Designing a minibinder for a bacterial 4Fe-4S ferredoxin-type domain-containing protein

Target sequence: MAEEEQVLTVGDLDLSFCDELAAQPGGEHIRRCFACGTCAAGCPITEVDPNYNPRKIIRQVLFGLRQEVLSSPLIWYCLVCYRCYARCPQKVNFTDVMRALRYLAVKGRYASSDTLKRLEELDRFTQVLRHDLVEYGFTKRAELLEAFRGKVEERLGNLKP

Starting binder sequence: VSPDEIDKIAERAYLRVLRYDRNGTDRITLREFDEIMDQLEDAAREAFRRRSDNSSGRQREAIQQALRRMFQLFIRFFYRRTEY

Predicted starting complex, target first:
């Protein structure tokens, strides 16, 4: 959950950040962005969390806000669904930009290498949950809800406060 | 649209937004930065939409050039205010 009350100063602007991202596979086209917002308008994550906004993330990279981008949980919310990639009139390839940003965040120790492993585990788990809820929606079998609840409770039991 | 017109539009928009820094601290919150940049980006696209025909290639290049120029001007003005 990013703090919107962070204060920016000249020292926060790292102008080499965008060059570093553009040198990574997947980041090469970031400067094509003309800030139209088509990516955010079709993003399923933006639909549930307006603080996640691909247009704003691109802007922050272009302006060299390394700390704000790489330390933010926002770059980890992306579903890698490629909607923004397919719809961008400038072919920025934002889904690939996101993968490059995650790489830089781990490389720069803004996030641990365990973050990538836990995200993969979470992705697999949420895909199972989605599958089960779709099946329930078509069959209405009560035992599917109980199995779903059990899977959720088991997962929450593995999380520590 | 000429390079000089792009620069004047970007500079005018930037200077209008700087009036909200009434204390002259040269510090803005991330929220304020995002709001400022939303306004500048929207204004640049609207200005070039009105001045460009619907030739998508030429319009896109002009908008990209304007946004890149606004980035350069914003950094220059921001650095100048915080360095002195």
């Amino acid at each position: 959950m990013a703090e919107e009350e962070q204060v920016l100063t000249v020292g926060d602007l790292d102008l080499s950040f965008c060059d570093e991202l553009a040198a990574q596979p997947g980041g090469e086209h970031i400067r094509r962005c003309f800030a139209c917002g088509t990516c955010a308008a079709g993003c399923p994550i933006t639909e549930v969390d307006p603080n996640y906004n691909p247009r704003k993330i691109i802007r922050q990279v272009l302006f060299g806000l390394r700390q704000e981008v790489l330390s933010s949980p926002l770059i980890w919310y992306c579903l890698v669904c490629y909607r923004c990639y397919a719809r961008c009139p400038q072919k920025v390839n934002f889904t690939d930009v996101m993968r490059a940003l995650r790489y830089l965040a781990v490389k720069g120790r803004y996030a641990s290498s365990d973050t990538l492993k836990r995200l993969e585990e979470l992705d697999r788990f949420t895909q199972v949950l989605r599958h089960d809820l779709v099946e329930y929606g078509f069959t209405k079998r009560a035992e599917l809800l109980e199995a779903f609840r059990g899977k959720v409770e088991e997962r929450l039991g593995n999380l520590k406060p | 649209v000429s390079p000089d017109e792009i620069d004047k539009i970007a500079e005018r928009a930037y200077l209008r937004v700087l009036r909200y820094d009434r204390n002259g601290t040269d510090r803005i919150t991330l929220r304020e930065f995002d709001e400022i940049m939303d306004q500048l980006e929207d204004a640049a696209r609207e200005a070039f939409r009105r001045r460009s025909d619907n030739s998508s290639g030429r319009q896109r290049e002009a908008i990209q050039q304007a946004l890149r120029r606004m980035f350069q001007l914003f950094i220059r003005f921001f650095y100048r205010r915080t360095e002195y």

All structures and changes in binding described here are computed predictions, and none has been confirmed by measurement.

With E41→D and R68→K in place, the binder is predicted to underperform the starting design. Both changes keep the charge while shortening a side chain, in the binder's second and third helices respectively. Neither design can be placed reliably on the target, so no contacts explain the difference. The starting design remains the baseline, the best design so far, on which each new variant is built.

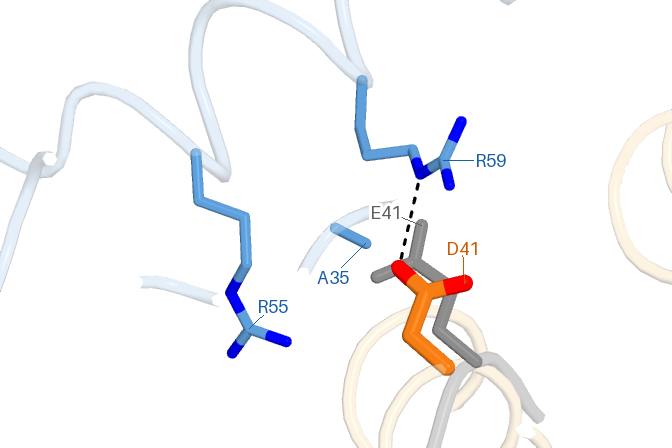
E41→D near target A35, R55 and R59, with the old side chain in gray, the new one in orange and target residues in blue. Dashes in these pictures mark polar contacts in a single prediction; the text counts only contacts that most of the models share.

According to the structural model, L30→M and F71→T together increase binding to the target. The binder now has a well-defined position. In its second helix, M30 forms a backbone-to-backbone hydrogen bond with target Q6 and lies against Q6, L8, Q60 and L65, while T71 in the third helix meets target F63. Flexible methionine may suit this partly hydrophobic patch, though either change could be responsible. This variant becomes the baseline.

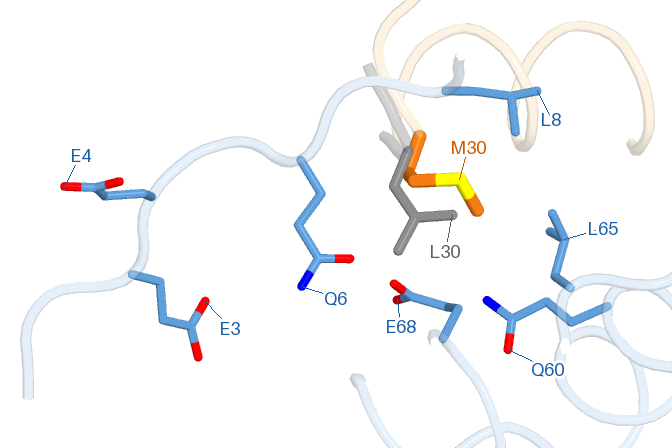
L30→M among target Q6, L8, Q60 and L65.

Predicted binding under I28→A and E41→D is impaired. In the baseline, the binder's loop residue I28 rests on target L8 and hydrogen-bonds to it through the backbone, while binder E41 touches target A35 and forms salt bridges with R55 and R59. The variant can no longer be docked with confidence. Alanine offers less hydrophobic surface, and aspartate may be too short to reach both arginines. E41→D has now appeared in two weaker variants, though never alone. Neither change is kept.

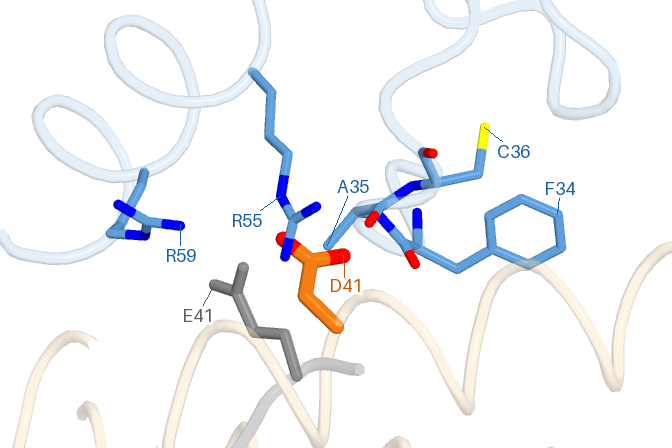
E41→D near target A35, R55 and R59, with the variant laid onto the earlier design's pose.

The binder is next altered by P3→I and Y79→R, and its predicted grip stays about as it was. Position 3, in the first helix, makes no lasting contact with either side chain. In the third helix, Y79 lies against target V10, L13 and L15 and hydrogen-bonds to the L13 backbone, whereas arginine keeps only the L15 contact. These losses appear to cost little at this stage, and the baseline is unchanged.

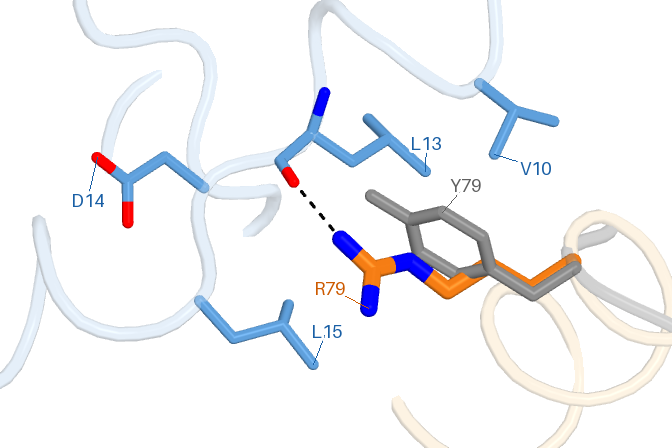
Y79→R beside target V10, L13, D14 and L15.

With R45→E and F48→W in place, the binder is predicted to outperform the baseline by a wide margin. Both sit in the second helix. Binder R45 hydrogen-bonds to the backbone of target F34 and A35 and touches C36, but holds its positive charge close to target R55. Glutamate turns that repulsion into a salt bridge and lies against C36 and G37. Where F48 has no steady partner, the larger tryptophan reaches target F34, C36 and P89.

Elsewhere, binder D34 exchanges simple contact with target K56 for a salt bridge, and E41 engages target R55 more closely, while binder I28 and M30 lose side-chain contact with target L8 and Q60 respectively. Matched charge and added hydrophobic burial probably both help, but their shares cannot be separated. Both changes enter the baseline.

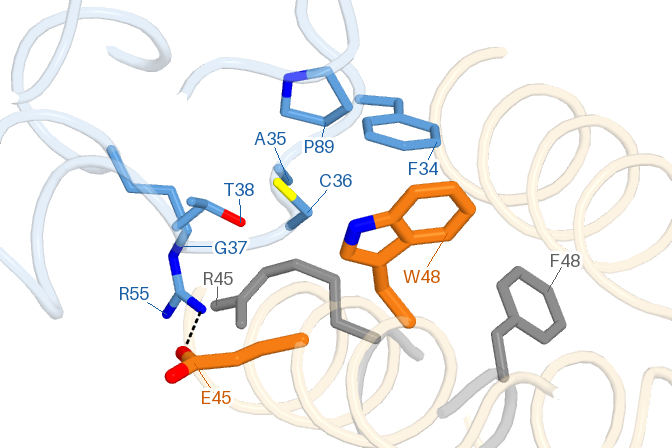
R45→E and F48→W near target F34, C36, G37, R55 and P89, with the old binder laid onto the new pose.

According to the model, D26→G and Q64→I increase binding. In the binder's loop, D26 makes no steady contact, whereas glycine just brushes target L8, T9 and V10, and neighboring R27 comes to rest on target T9. Glycine's flexibility may let the loop settle closer. In the third helix, both residues at position 64 touch target F34, but isoleucine is plausibly the better partner for a nonpolar ring. The pair is carried forward.

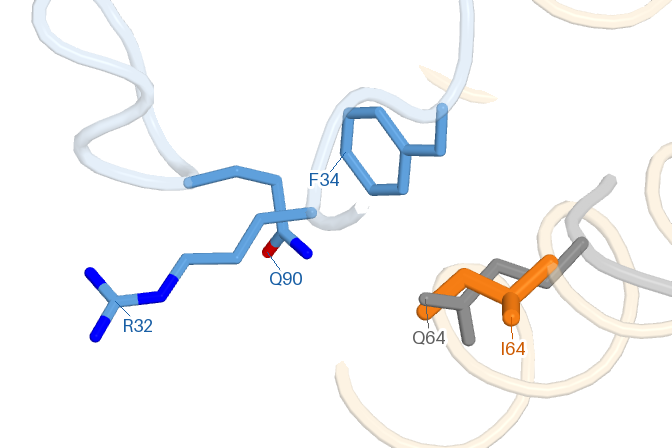
Q64→I beside target R32, F34 and Q90.

Computed binding under T29→P is improved. Threonine in this binder loop only grazes target Q6 and V7, while proline sits against target E5. Binder R60 loses some contact with target Q90, yet the net effect is favorable and belongs to this single change. Proline restricts the backbone and may hold the entry to the second helix in a shape that fits the target. P29 joins the baseline.

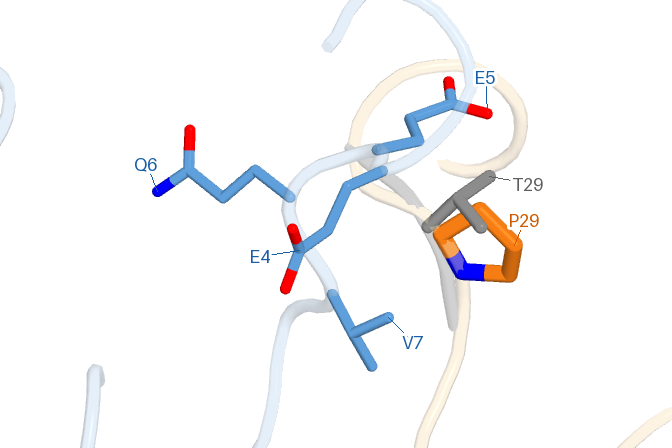
T29→P alongside target E4, E5, Q6 and V7.

The binder is then altered by F33→Y and L67→G, which are predicted to loosen its grip greatly. Binder F33, in the second helix, nestles among target L8, R59 and F63, and tyrosine loses the R59 contact. Binder L67, in the third helix, covers target F34 and A35, while glycine scarcely reaches F34 and is also a poor helix former. Binder R60 and I63 come away from target F34, and R60 loses its hydrogen bond to Q90. New contacts elsewhere, including a backbone hydrogen bond from binder G26 to target V10, apparently do not compensate. The baseline stands.

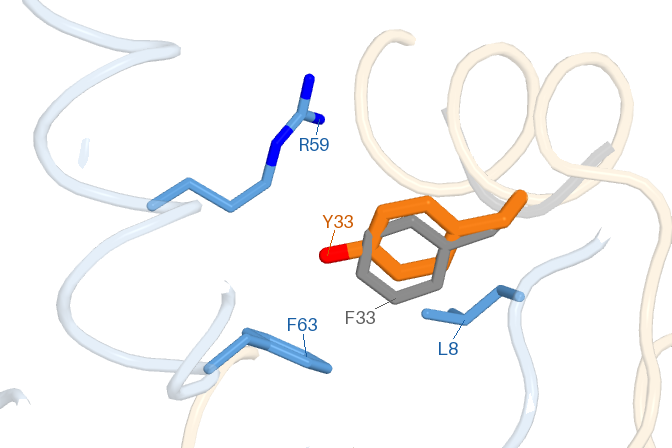
F33→Y among target L8, R59 and F63.

With F74→M and I75→V in place, the binder is expected to fall far short of the baseline. In the third helix, M74 still touches target F63, as F74 does. V75 even sits more firmly on target L15 and F63 than I75, which only skims those residues and L13. However, binder F78 loses target L8 and T9, and binder L67 loses target A35. The smaller side chains may shift the helix at its neighbors' expense. Both are set aside.

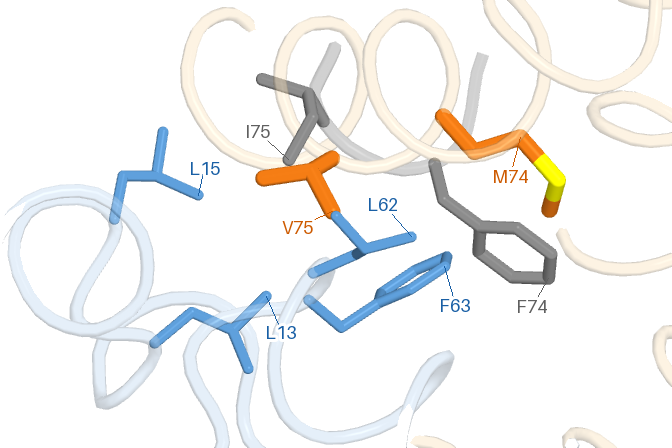
I75→V and F74→M near target L13, L15, L62 and F63.

The structural model indicates that I75→V with Y79→R sharply decreases binding. This time binder V75 has no steady target contact, R79 keeps target L15 but gives up V10, and binder F78 loses target T9, although the binder's loop gains contacts. Y79→R was tolerated on an earlier baseline, so suspicion falls on valine, which is common to this variant and the previous one. The arginine could also cost more in the present setting. Neither change is adopted.

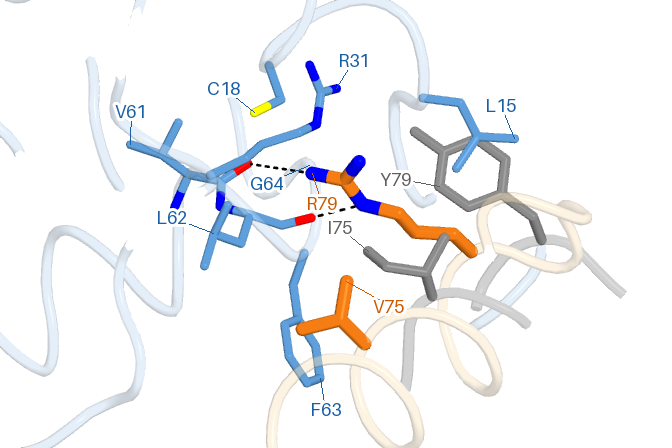
Y79→R and I75→V near target L15, L62 and F63, with the old binder laid onto the new pose.

Predicted binding under F33→Y alone is severely impaired. The binder's ring again keeps target L8 and F63 but loses R59. Binder R60 and I63 again leave target F34, and the hydrogen bond to target Q90 disappears, despite gains elsewhere. The added hydroxyl probably fits poorly in this largely nonpolar site and displaces the binder. F33→Y is thus enough to produce a large drop, and the cost of L67→G in the earlier pair remains unknown. F33 stays.

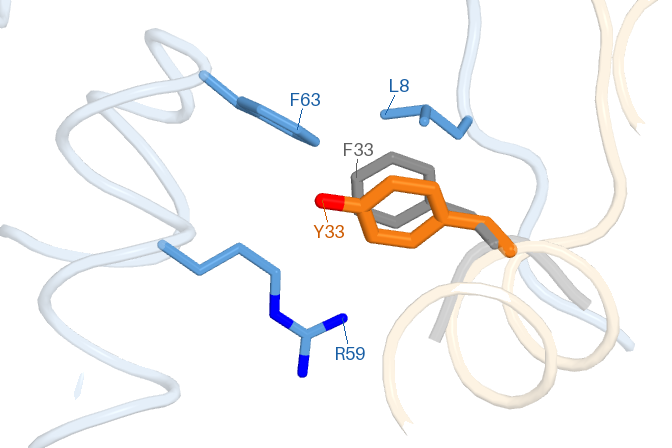
F33→Y with target L8, R59 and F63 around it.

The binder is altered by F78→L and T82→K, both late in the third helix, and its modelled grip is loosened considerably. F78 spans target L8, T9, V10 and L13, whereas leucine reaches only V10. Binder T71 also loses target F63, and binder Y79 loses target V10. Position 82 has no steady contact before or after, which points tentatively to the loss of the broad aromatic ring. The baseline is retained.

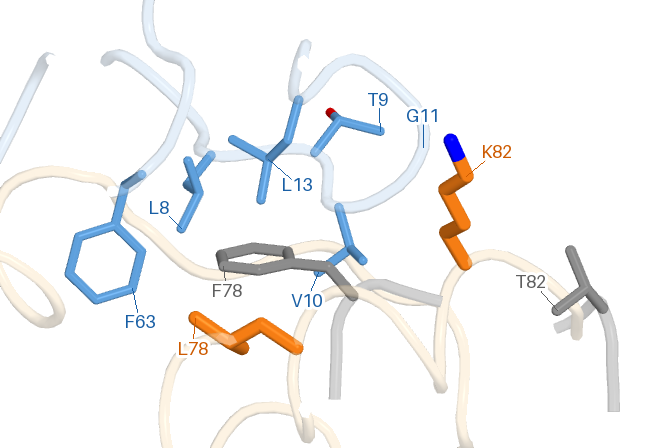
F78→L and T82→K near target L8, T9, V10, G11 and L13.

With L40→R and T82→K in place, the binder is predicted to do much worse than the baseline. Neither original residue steadily touches the target. Binder R40 now brushes target F63, and K82 meets target G11 and hydrogen-bonds to the L13 backbone, while binder R27 and L67 lose target T9 and A35 respectively. These contacts hardly explain so large a drop. Arginine may disturb the binder's own packing or add positive charge to a helix facing target arginines, and lysine cannot be cleared either. Both changes are dropped.

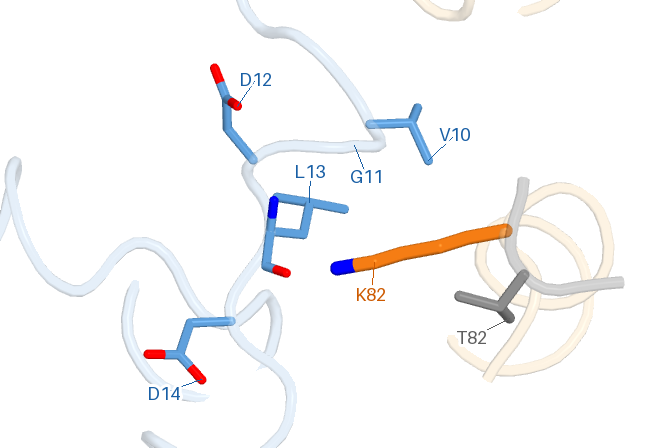
T82→K near target G11, D12 and L13, with the old binder laid onto the new pose.

According to the model, E46→R and F78→L strongly decrease binding. Position 46, in the binder's second helix, stays clear of the target with either charge. Binder L78 touches target V10 and F63 but gives up L8, T9 and L13, and binder R27, R60 and Y79 each lose an interaction. A second large drop involving F78→L strengthens the case for phenylalanine, although the charge reversal may contribute. The baseline holds.

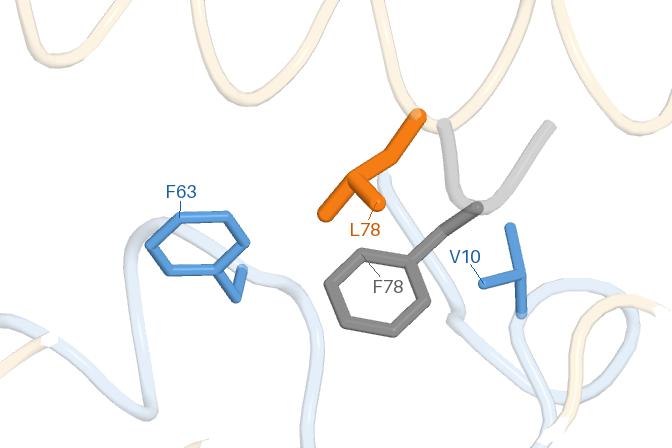
F78→L beside target V10 and F63, with the old binder laid onto the new pose.

Computed binding under F78→L and Y79→R is greatly impaired. Here binder L78 keeps all of phenylalanine's target partners, while R79 only grazes target V10 and L15, and some contacts are gained elsewhere. Touching the same residues need not mean filling the same space, and removing both rings probably leaves this hydrophobic stretch less well covered. Every variant carrying F78→L fares much worse, though none tests it alone. Both aromatic residues remain.

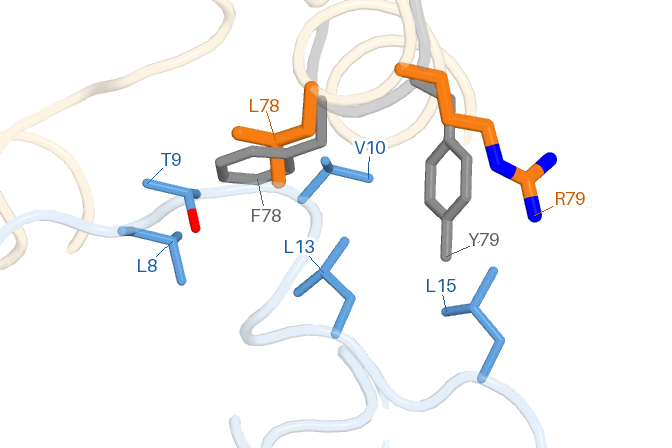
F78→L and Y79→R along target L8, T9, V10, L13 and L15.

The binder is altered by R27→A and W48→Y, and its predicted grip becomes far weaker. Binder R27 lies along target V7 and T9, whereas alanine makes only glancing contact with V7, L8 and T9. Y48 keeps tryptophan's partners, target F34, C36 and P89, but with a smaller ring, and binder L67 loses target A35. Either change could reduce the buried surface, and neither is kept.

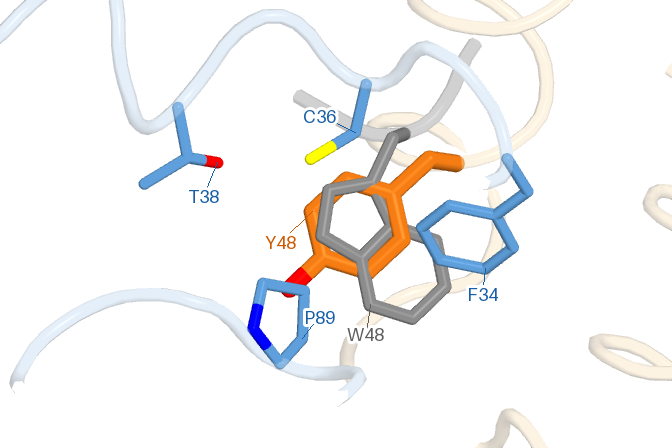
W48→Y near target F34, C36, T38 and P89.

The best design overall is therefore the baseline established by T29→P, which also carries D26→G, L30→M, R45→E, F48→W, Q64→I and F71→T. It has a confidently modelled interface and is predicted to bind far better than the starting design.

Final binder sequence: VSPDEIDKIAERAYLRVLRYDRNGTGRIPMREFDEIMDQLEDAAEEAWRRRSDNSSGRQREAIIQALRRMTQLFIRFFYRRTEY

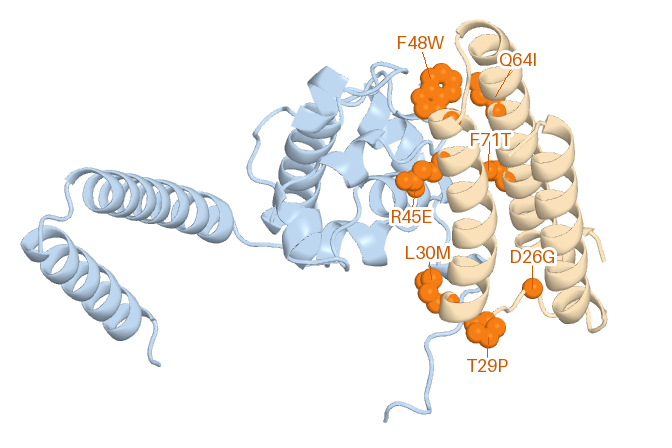
The whole final complex, with the target in pale blue, the binder in pale orange and side chains that differ from the start as orange spheres.

For this target, the predictions favor an acidic face on the binder's second helix. Binder D34, D38, E41, D42 and E45 pair with the positive patch formed by target R55, K56 and R59, with the longer glutamate apparently preferred at 41. They also favor hydrophobic cover on either side. Binder W48, I63, I64 and L67 surround target F34, with R60 reaching on to Q90. Binder F33, M37, T71 and F74 meet target F63, and the rings of F78 and Y79 cover the target's stretch from L8 to L15. Along target E5 to T9, the favored arrangement is a close-fitting loop with glycine at 26, a long side chain at 27 and proline at 29, secured by backbone hydrogen bonds from I28 and M30 and a salt bridge from R31 to target E5.

The clearest change to avoid is tyrosine at binder position 33. With less certainty, since these were tested only in pairs, the predictions disfavor positive charge at 40 and 45 and smaller side chains at 27, 28, 41, 48, 74, 75 and 78. New contacts alone are a poor guide, because several variants gain them and are still predicted to bind much more weakly.